# Single substitutions in a minibinder against a Sulfitobacter gene transfer agent family protein

Target sequence: MPITASAPAGGTIEQLGGESRPLVLRNGEIERFERQHNIGFFTVVESLFGKGDAPQVRHCRDLIALGLVGGGLPDRTADKIVDDLPPHENPRIRSMAMDLVGAIYLSEEDKKKDAELAGSSPKTGRKATTRKRKSKAQSLQD

Starting binder: SEEDYIRRRLRFLRRFYSKLRRMVRKLRSGSMSPDERRREREKLRFLYFLFIALVEEALRRFGEEGDEEIEEIAEQAREIKRLVEEVDQ

Structure prediction before any mutation:
Amino acid sequence: MPITASAPAGGTIEQLGGESRPLVLRNGEIERFERQHNIGFFTVVESLFGKGDAPQVRHCRDLIALGLVGGGLPDRTADKIVDDLPPHENPRIRSMAMDLVGAIYLSEEDKKKDAELAGSSPKTGRKATTRKRKSKAQSLQD
Amino acid sequence: SEEDYIRRRLRFLRRFYSKLRRMVRKLRSGSMSPDERRREREKLRFLYFLFIALVEEALRRFGEEGDEEIEEIAEQAREIKRLVEEVDQ
């Protein structure tokens, strides 16, 4: 039986410890993070997403470890997986942490609204597929 | 693979874009109380901040000329910027 890896609701999937593993941060993991680091979660979110100083590496790593715990791994296993990542992985760890936090806000409510649109009455119209061809991706700060 | 990771992340960003579009549409409908509108605008600003940062990170890591999906998400980010600015009037 193949295990089909799909992201949990409000979470992500990452290649960690040689496998595709689900990550999710729920209220319990967020509260643990705040107690463990004595810092507000939103303060870390702001730095993680580019406001002010860069985030501390230990915060990024622990968001991933707690995400693995939320995804079903025992604490010790999650910690070992993240501890085994060498320092040159820290930019990737930051990027994964950004995804994980972002995923919190793509909730089950959003899936439900998408399903309601798809499953609404027989009057559901067909969506036209529009191809948009633009030559270059430009900085958003133009 | 690196390609699989890139495509998965772009699908994630498109879902974020869709959510932001729905929020803008809701704010434009004019059916909210002043308090509901204020709260929804605050949520929109926060999620917009996250989305723009996520798109910029994707462009920095994976942006290459000619990739249609990457160009599309960059266009979607510019569209969201215009829409959010219009709602903030």

The site on this gene transfer agent family protein is mostly helical. Binder helix 1 lies across target Gly102, Ala103 and Leu106, with basic side chains reaching target Asp99, Asp110 and Asp114. Binder helix 2 covers a hydrophobic patch formed by target Phe42, Val45, Phe49, Met98 and Tyr105.

All structures and binding changes here are computed, and none is confirmed by measurement. Each variant is made from the running best, initially the starting binder, and only improvements are carried forward.

## 1. F16L

Binder Phe16, in helix 1, rests on target Gly102 and Leu106. What F16L produces is far weaker predicted binding. The variant cannot be placed reliably, so its contacts are unknown. Leucine may be too small to replace the ring over the shallow surface at the glycine.

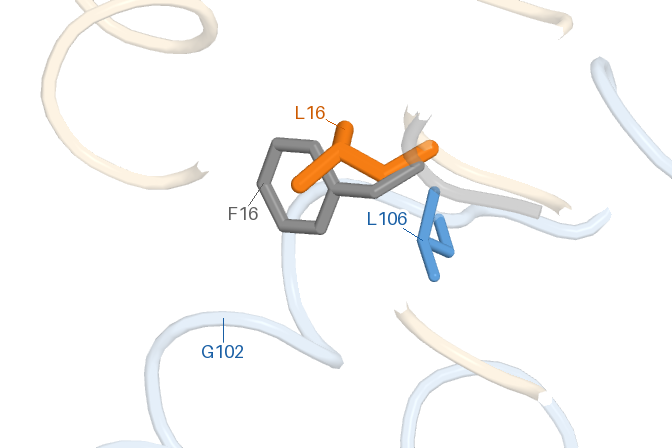
F16L near target Gly102 and Leu106, with the old side chain gray, the new one orange and target residues blue. The close-ups each come from a single predicted structure, whose polar contacts are dashed; a bond that most other predictions lack is treated as absent in the text.

## 2. E75D

Binder Glu75, in helix 3, has no persistent target contact. When E75D is introduced, the modelled complex is about as tight as before. The pose shifts, but aspartate also finds no lasting partner, which probably explains the indifference.

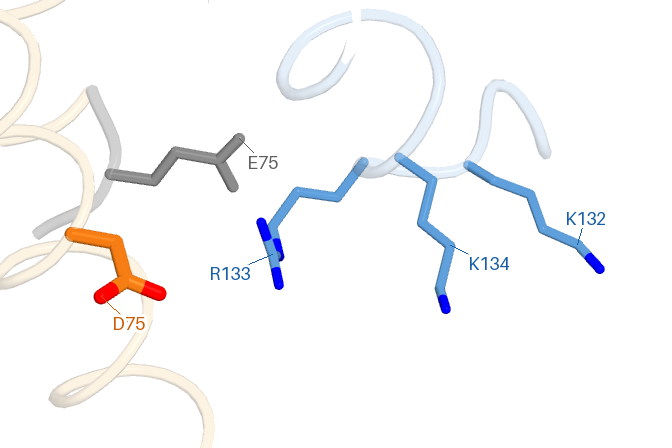
E75D with target Lys132, Arg133 and Lys134.

## 3. E56L

Binder Glu56, in helix 2, does not consistently touch the target. Once E56L is made, the binder is expected to grip about as tightly as the running best. Leucine stays unengaged too. In a shifted pose, binder Arg15 reaches target Lys111 and Asp114, and binder Arg78 meets target Leu140, without evident benefit.

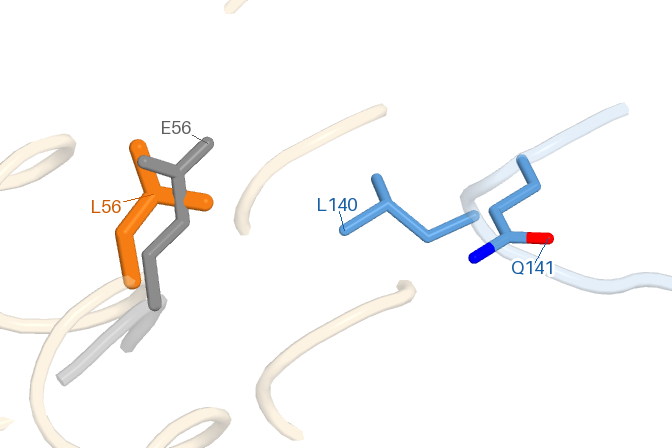
E56L with target Leu140 and Gln141.

## 4. R15A

Binder Arg15, in helix 1, lies against target Leu106. R15A produces tighter predicted binding, and this variant becomes the running best.

Alanine touches target Leu106 and Asp114, and the pose shifts so that binder Arg14 forms a salt bridge with that aspartate. Binder Phe12 leaves target Asp99, and binder Phe16 leaves target Leu106. The small, helix-favoring side chain may let helix 1 settle more comfortably.

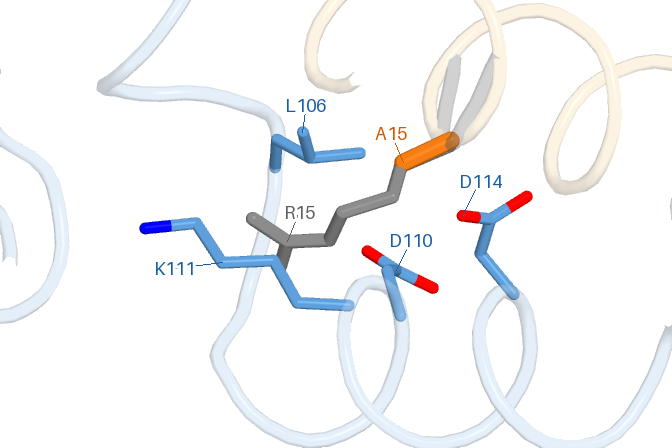
R15A with target Leu106, Asp110, Lys111 and Asp114.

## 5. K19R

Binder Lys19, in helix 1, leans on target Leu106 and Asp110 and forms a salt bridge with the latter. When K19R is introduced, the modelled complex is much weaker. Arginine keeps the bridge but loses the packing, and binder Ala15 slips off target Leu106. Positive charge alone seems insufficient here.

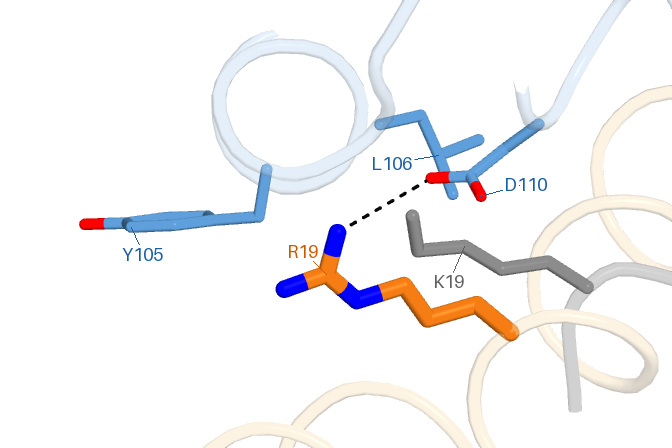
K19R with target Tyr105, Leu106 and Asp110.

## 6. I52V

Binder Ile52, in helix 2, has no regular partner on the target. With I52V made, the predicted grip roughly matches that of the running best. Valine only grazes target Leu140, so the missing carbon probably matters little to the interface.

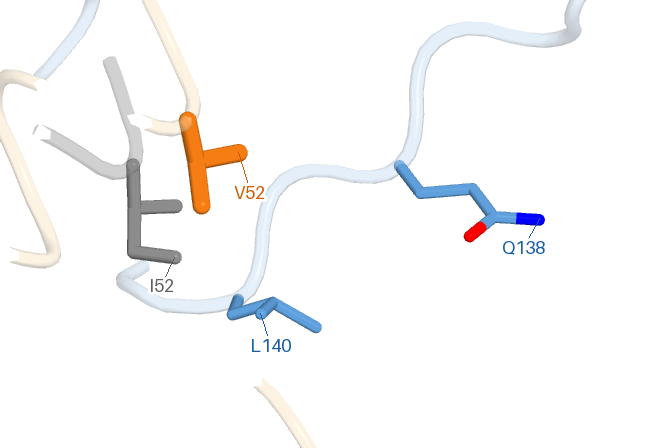
I52V with target Gln138 and Leu140.

## 7. K19Y

This substitution puts an aromatic ring where binder Lys19 spans target Leu106 and Asp110. What K19Y produces is much weaker computed binding. Tyrosine holds no lasting contact, and the shifted pose breaks the bridge from binder Arg14 to target Asp114. Losing both charge pairing and packing is the likely cost.

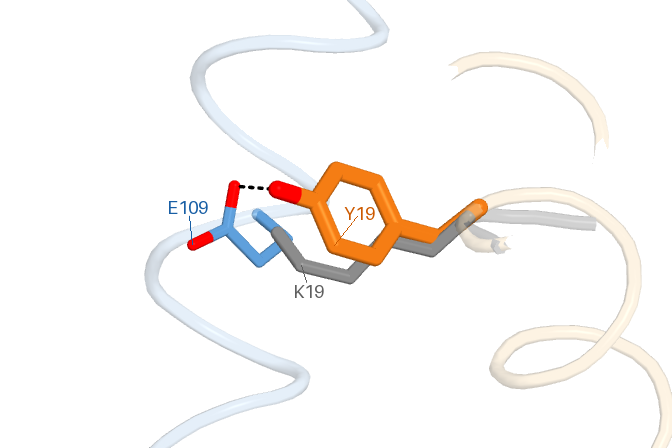
K19Y with target Glu109.

## 8. E57N

Binder Glu57, in helix 2, touches target Ser95 and Met98 and hydrogen-bonds to the serine. When E57N is introduced, the predicted complex is tighter, and the running best becomes R15A+E57N.

Asparagine retains the hydrogen bond and the methionine contact. As the pose adjusts, binder Arg61 trades its hydrogen bond to target Ser95 for a salt bridge with target Asp99. Removing a negative charge one helical turn away may free the arginine to pair with the target.

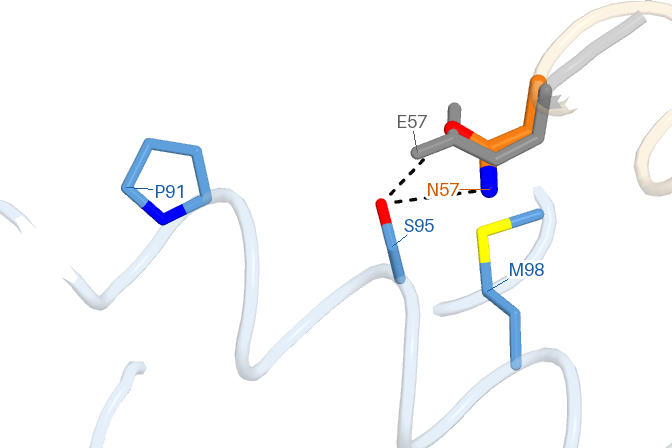
E57N with target Pro91, Ser95 and Met98.

## 9. S18R

Binder Ser18, in helix 1, just brushes target Asp114. Once S18R is made, the binder is expected to grip more loosely than the running best. Arginine bridges to target Asp114 and lies against target Leu117, gains that do not explain the decline. Accommodating its length may push the binder into a less favorable pose.

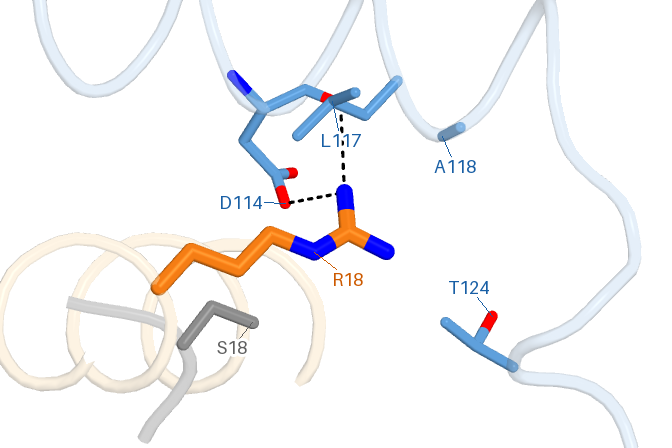
S18R with target Asp114, Leu117, Ala118 and Thr124.

## 10. L47I

Binder Leu47, in helix 2, sits against target Tyr105. L47I yields weaker predicted binding. Isoleucine still meets the tyrosine, but the pose moves. Although helix 1 gains some contacts, binder Tyr5 loses its hydrogen bond and packing with target Glu14, and binder Arg61 loses its bridge to target Asp99. Branching nearer the backbone may change how helix 2 seats.

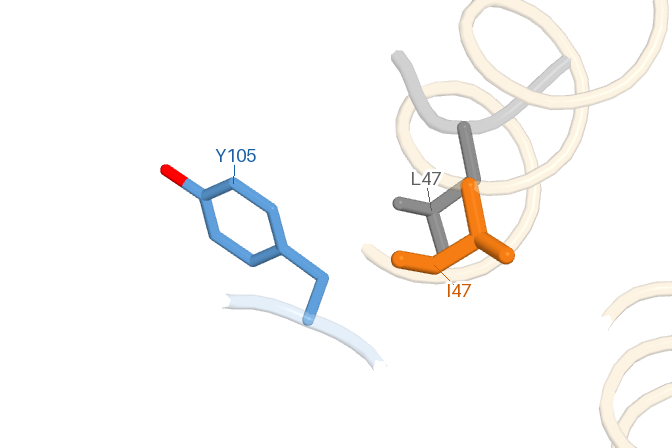
L47I with target Tyr105.

## 11. S18H

Histidine replaces binder Ser18, which makes only glancing contact with target Asp114. With S18H introduced, the modelled complex is about equally tight. The ring rests on target Leu117 in a shifted pose. Arginine also reaches that leucine without improvement, suggesting that the contact offers little.

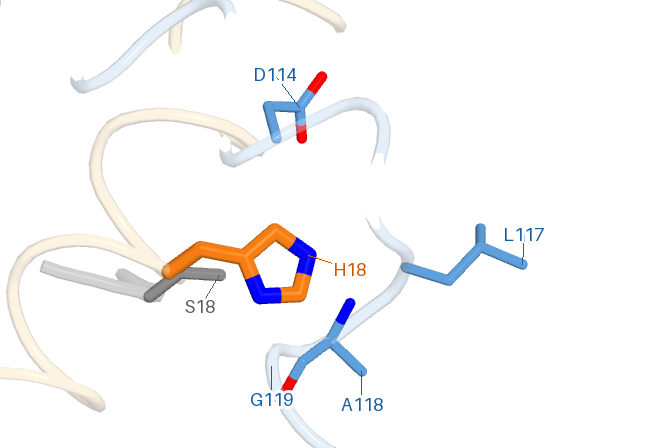
S18H with target Asp114, Leu117, Ala118 and Gly119.

## 12. F12Y

Binder Phe12, in helix 1, covers target Gly102, Ala103 and Leu106. Once F12Y is made, the predicted grip loosens. Tyrosine keeps this packing and hydrogen-bonds to the backbone of target Asp99 and Ala103. However, binder Lys19 leaves target Leu106, and binder Arg61 no longer pairs with target Asp99. The new bonds may not repay these losses and the cost of burying a hydroxyl.

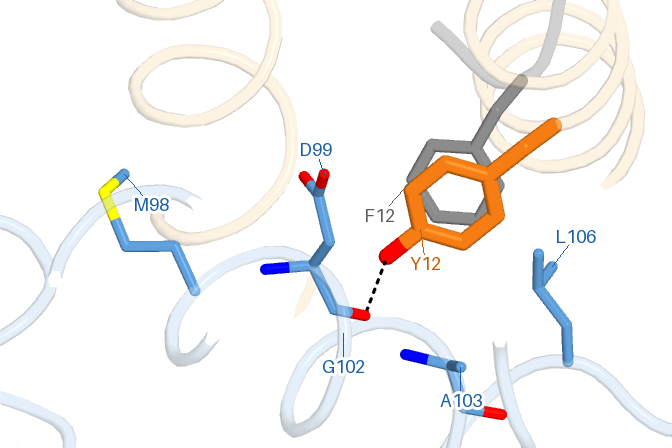
F12Y with target Asp99, Gly102, Ala103 and Leu106.

## 13. F49Y

Binder Phe49, in helix 2, nestles against target Glu46, Phe49 and Lys51. What F49Y produces is far weaker predicted binding. Tyrosine hydrogen-bonds to the backbone of target Phe49 and Lys51 but leaves target Glu46. Binder Phe46 comes off target Phe42 and Val45, and binder Arg61 loses its salt bridge. Satisfying the hydroxyl appears to draw helix 2 out of its hydrophobic seat.

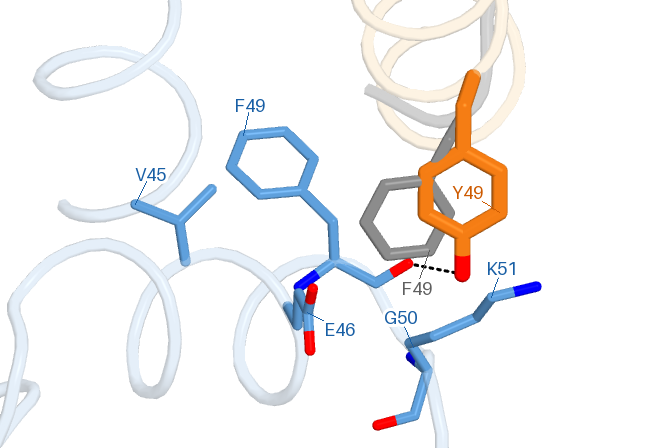
F49Y with target Val45, Glu46, Phe49 and Lys51.

## 14. R22M

Binder Arg22, in helix 1, forms a salt bridge with target Asp110 and touches the similarly charged target Lys113. When R22M is introduced, the modelled complex is weaker. Methionine engages neither residue. The lost bridge probably outweighs any relief from repulsion, even though binder Arg9 now pairs with target Glu14.

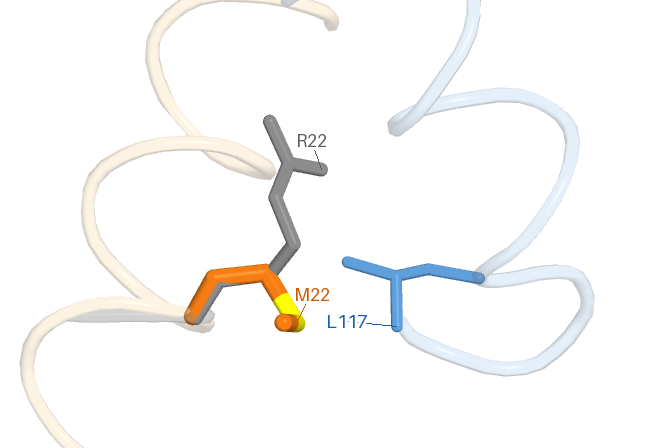
R22M with target Leu117.

## 15. R11Y

Binder Arg11, in helix 1, only skims target Asp114. Once R11Y is made, the binder is expected to grip far more loosely than the running best. Tyrosine grazes target Lys111 and Asp114, so local contacts hardly explain so large a drop. The shifted pose may contribute: binder Tyr5 loses its hydrogen bond to target Glu14, and binder Arg61 swaps its salt bridge for a hydrogen bond to target Ser95.

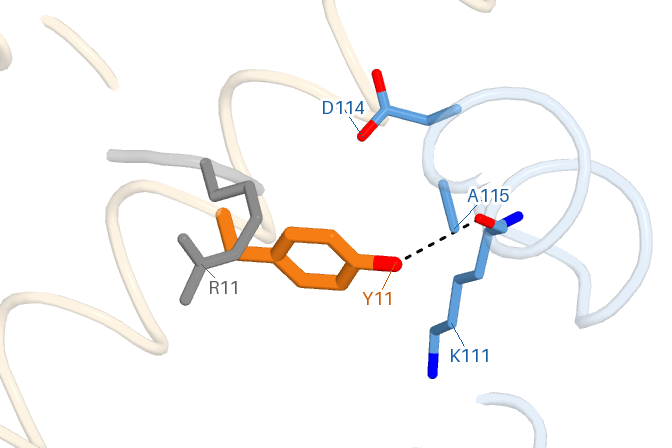
R11Y with target Lys111, Asp114 and Ala115.

## 16. K19P

Proline replaces binder Lys19, the partner of target Leu106 and Asp110. K19P produces much weaker computed binding. Proline touches the aspartate but cannot form a salt bridge, and it may distort helix 1. Binder Tyr5 also parts from target Glu14. Every replacement tried here gives up lysine's contact with target Leu106, suggesting that its slender hydrocarbon chain matters alongside its charge.

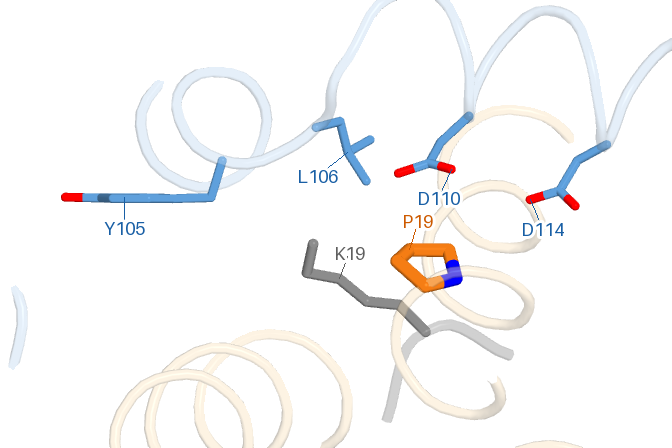
K19P with target Tyr105, Leu106, Asp110 and Asp114.

## 17. E69L

Binder Glu69, in helix 3, makes no sustained target contact. When E69L is introduced, the predicted complex is weaker. Leucine makes none either, so the effect seems indirect. The altered pose brings binder Arg61 near target Arg92, a possible source of repulsion.

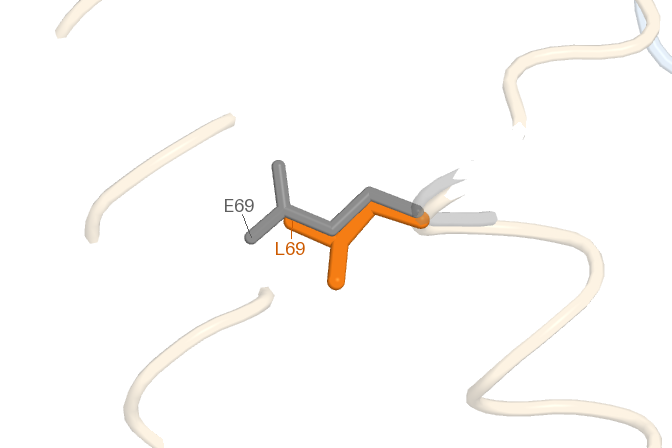
E69L, with no target residue close enough to be drawn.

## The resulting design

The overall best is R15A+E57N, with a confidently modelled interface and far better predicted binding than the starting binder.

Final binder: SEEDYIRRRLRFLRAFYSKLRRMVRKLRSGSMSPDERRREREKLRFLYFLFIALVENALRRFGEEGDEEIEEIAEQAREIKRLVEEVDQ

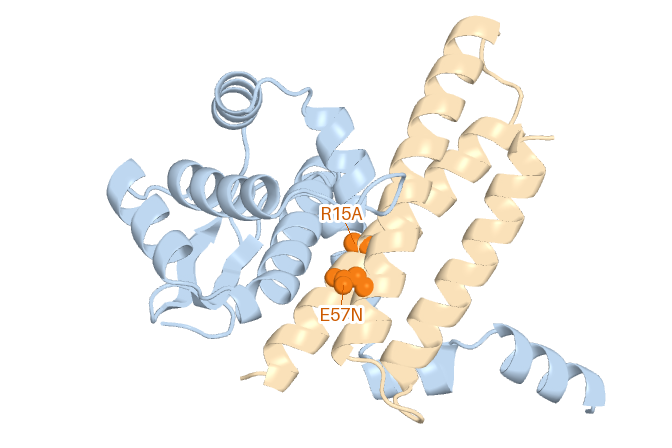
The whole complex, with the target pale blue, the binder pale orange and the R15A+E57N side chains as orange spheres.

## What this target wants from a binder

On binder helix 1, the predictions favor positive charges facing the target's aspartates: Arg9 to Asp99, Arg14 to Asp114, and Lys19 and Arg22 to Asp110. Binder position 19 prefers lysine even over arginine. Among these charges, the binder does best with a small Ala15 and with phenylalanine at 12 and 16, although Phe16 is tested only in the starting design and has no steady contact in the final one.

On binder helix 2, hydrophobic Phe46, Leu47, Phe49, Leu50, Ala53 and Leu54 cover the patch around target Phe49 and Tyr105. Of these, only positions 47 and 49 are tested, and both favor the original residue. Further along, the predictions prefer a neutral, polar binder Asn57 at target Ser95, with binder Arg61 paired to target Asp99.

In the binder, the predictions disfavor tyrosine at 11, 12 or 49, leucine at 16 or 69, arginine at 18, isoleucine at 47, and removal of the charge at 19 or 22. An added hydrogen bond or salt bridge can accompany weaker predicted binding, so each substitution is best judged across the whole interface.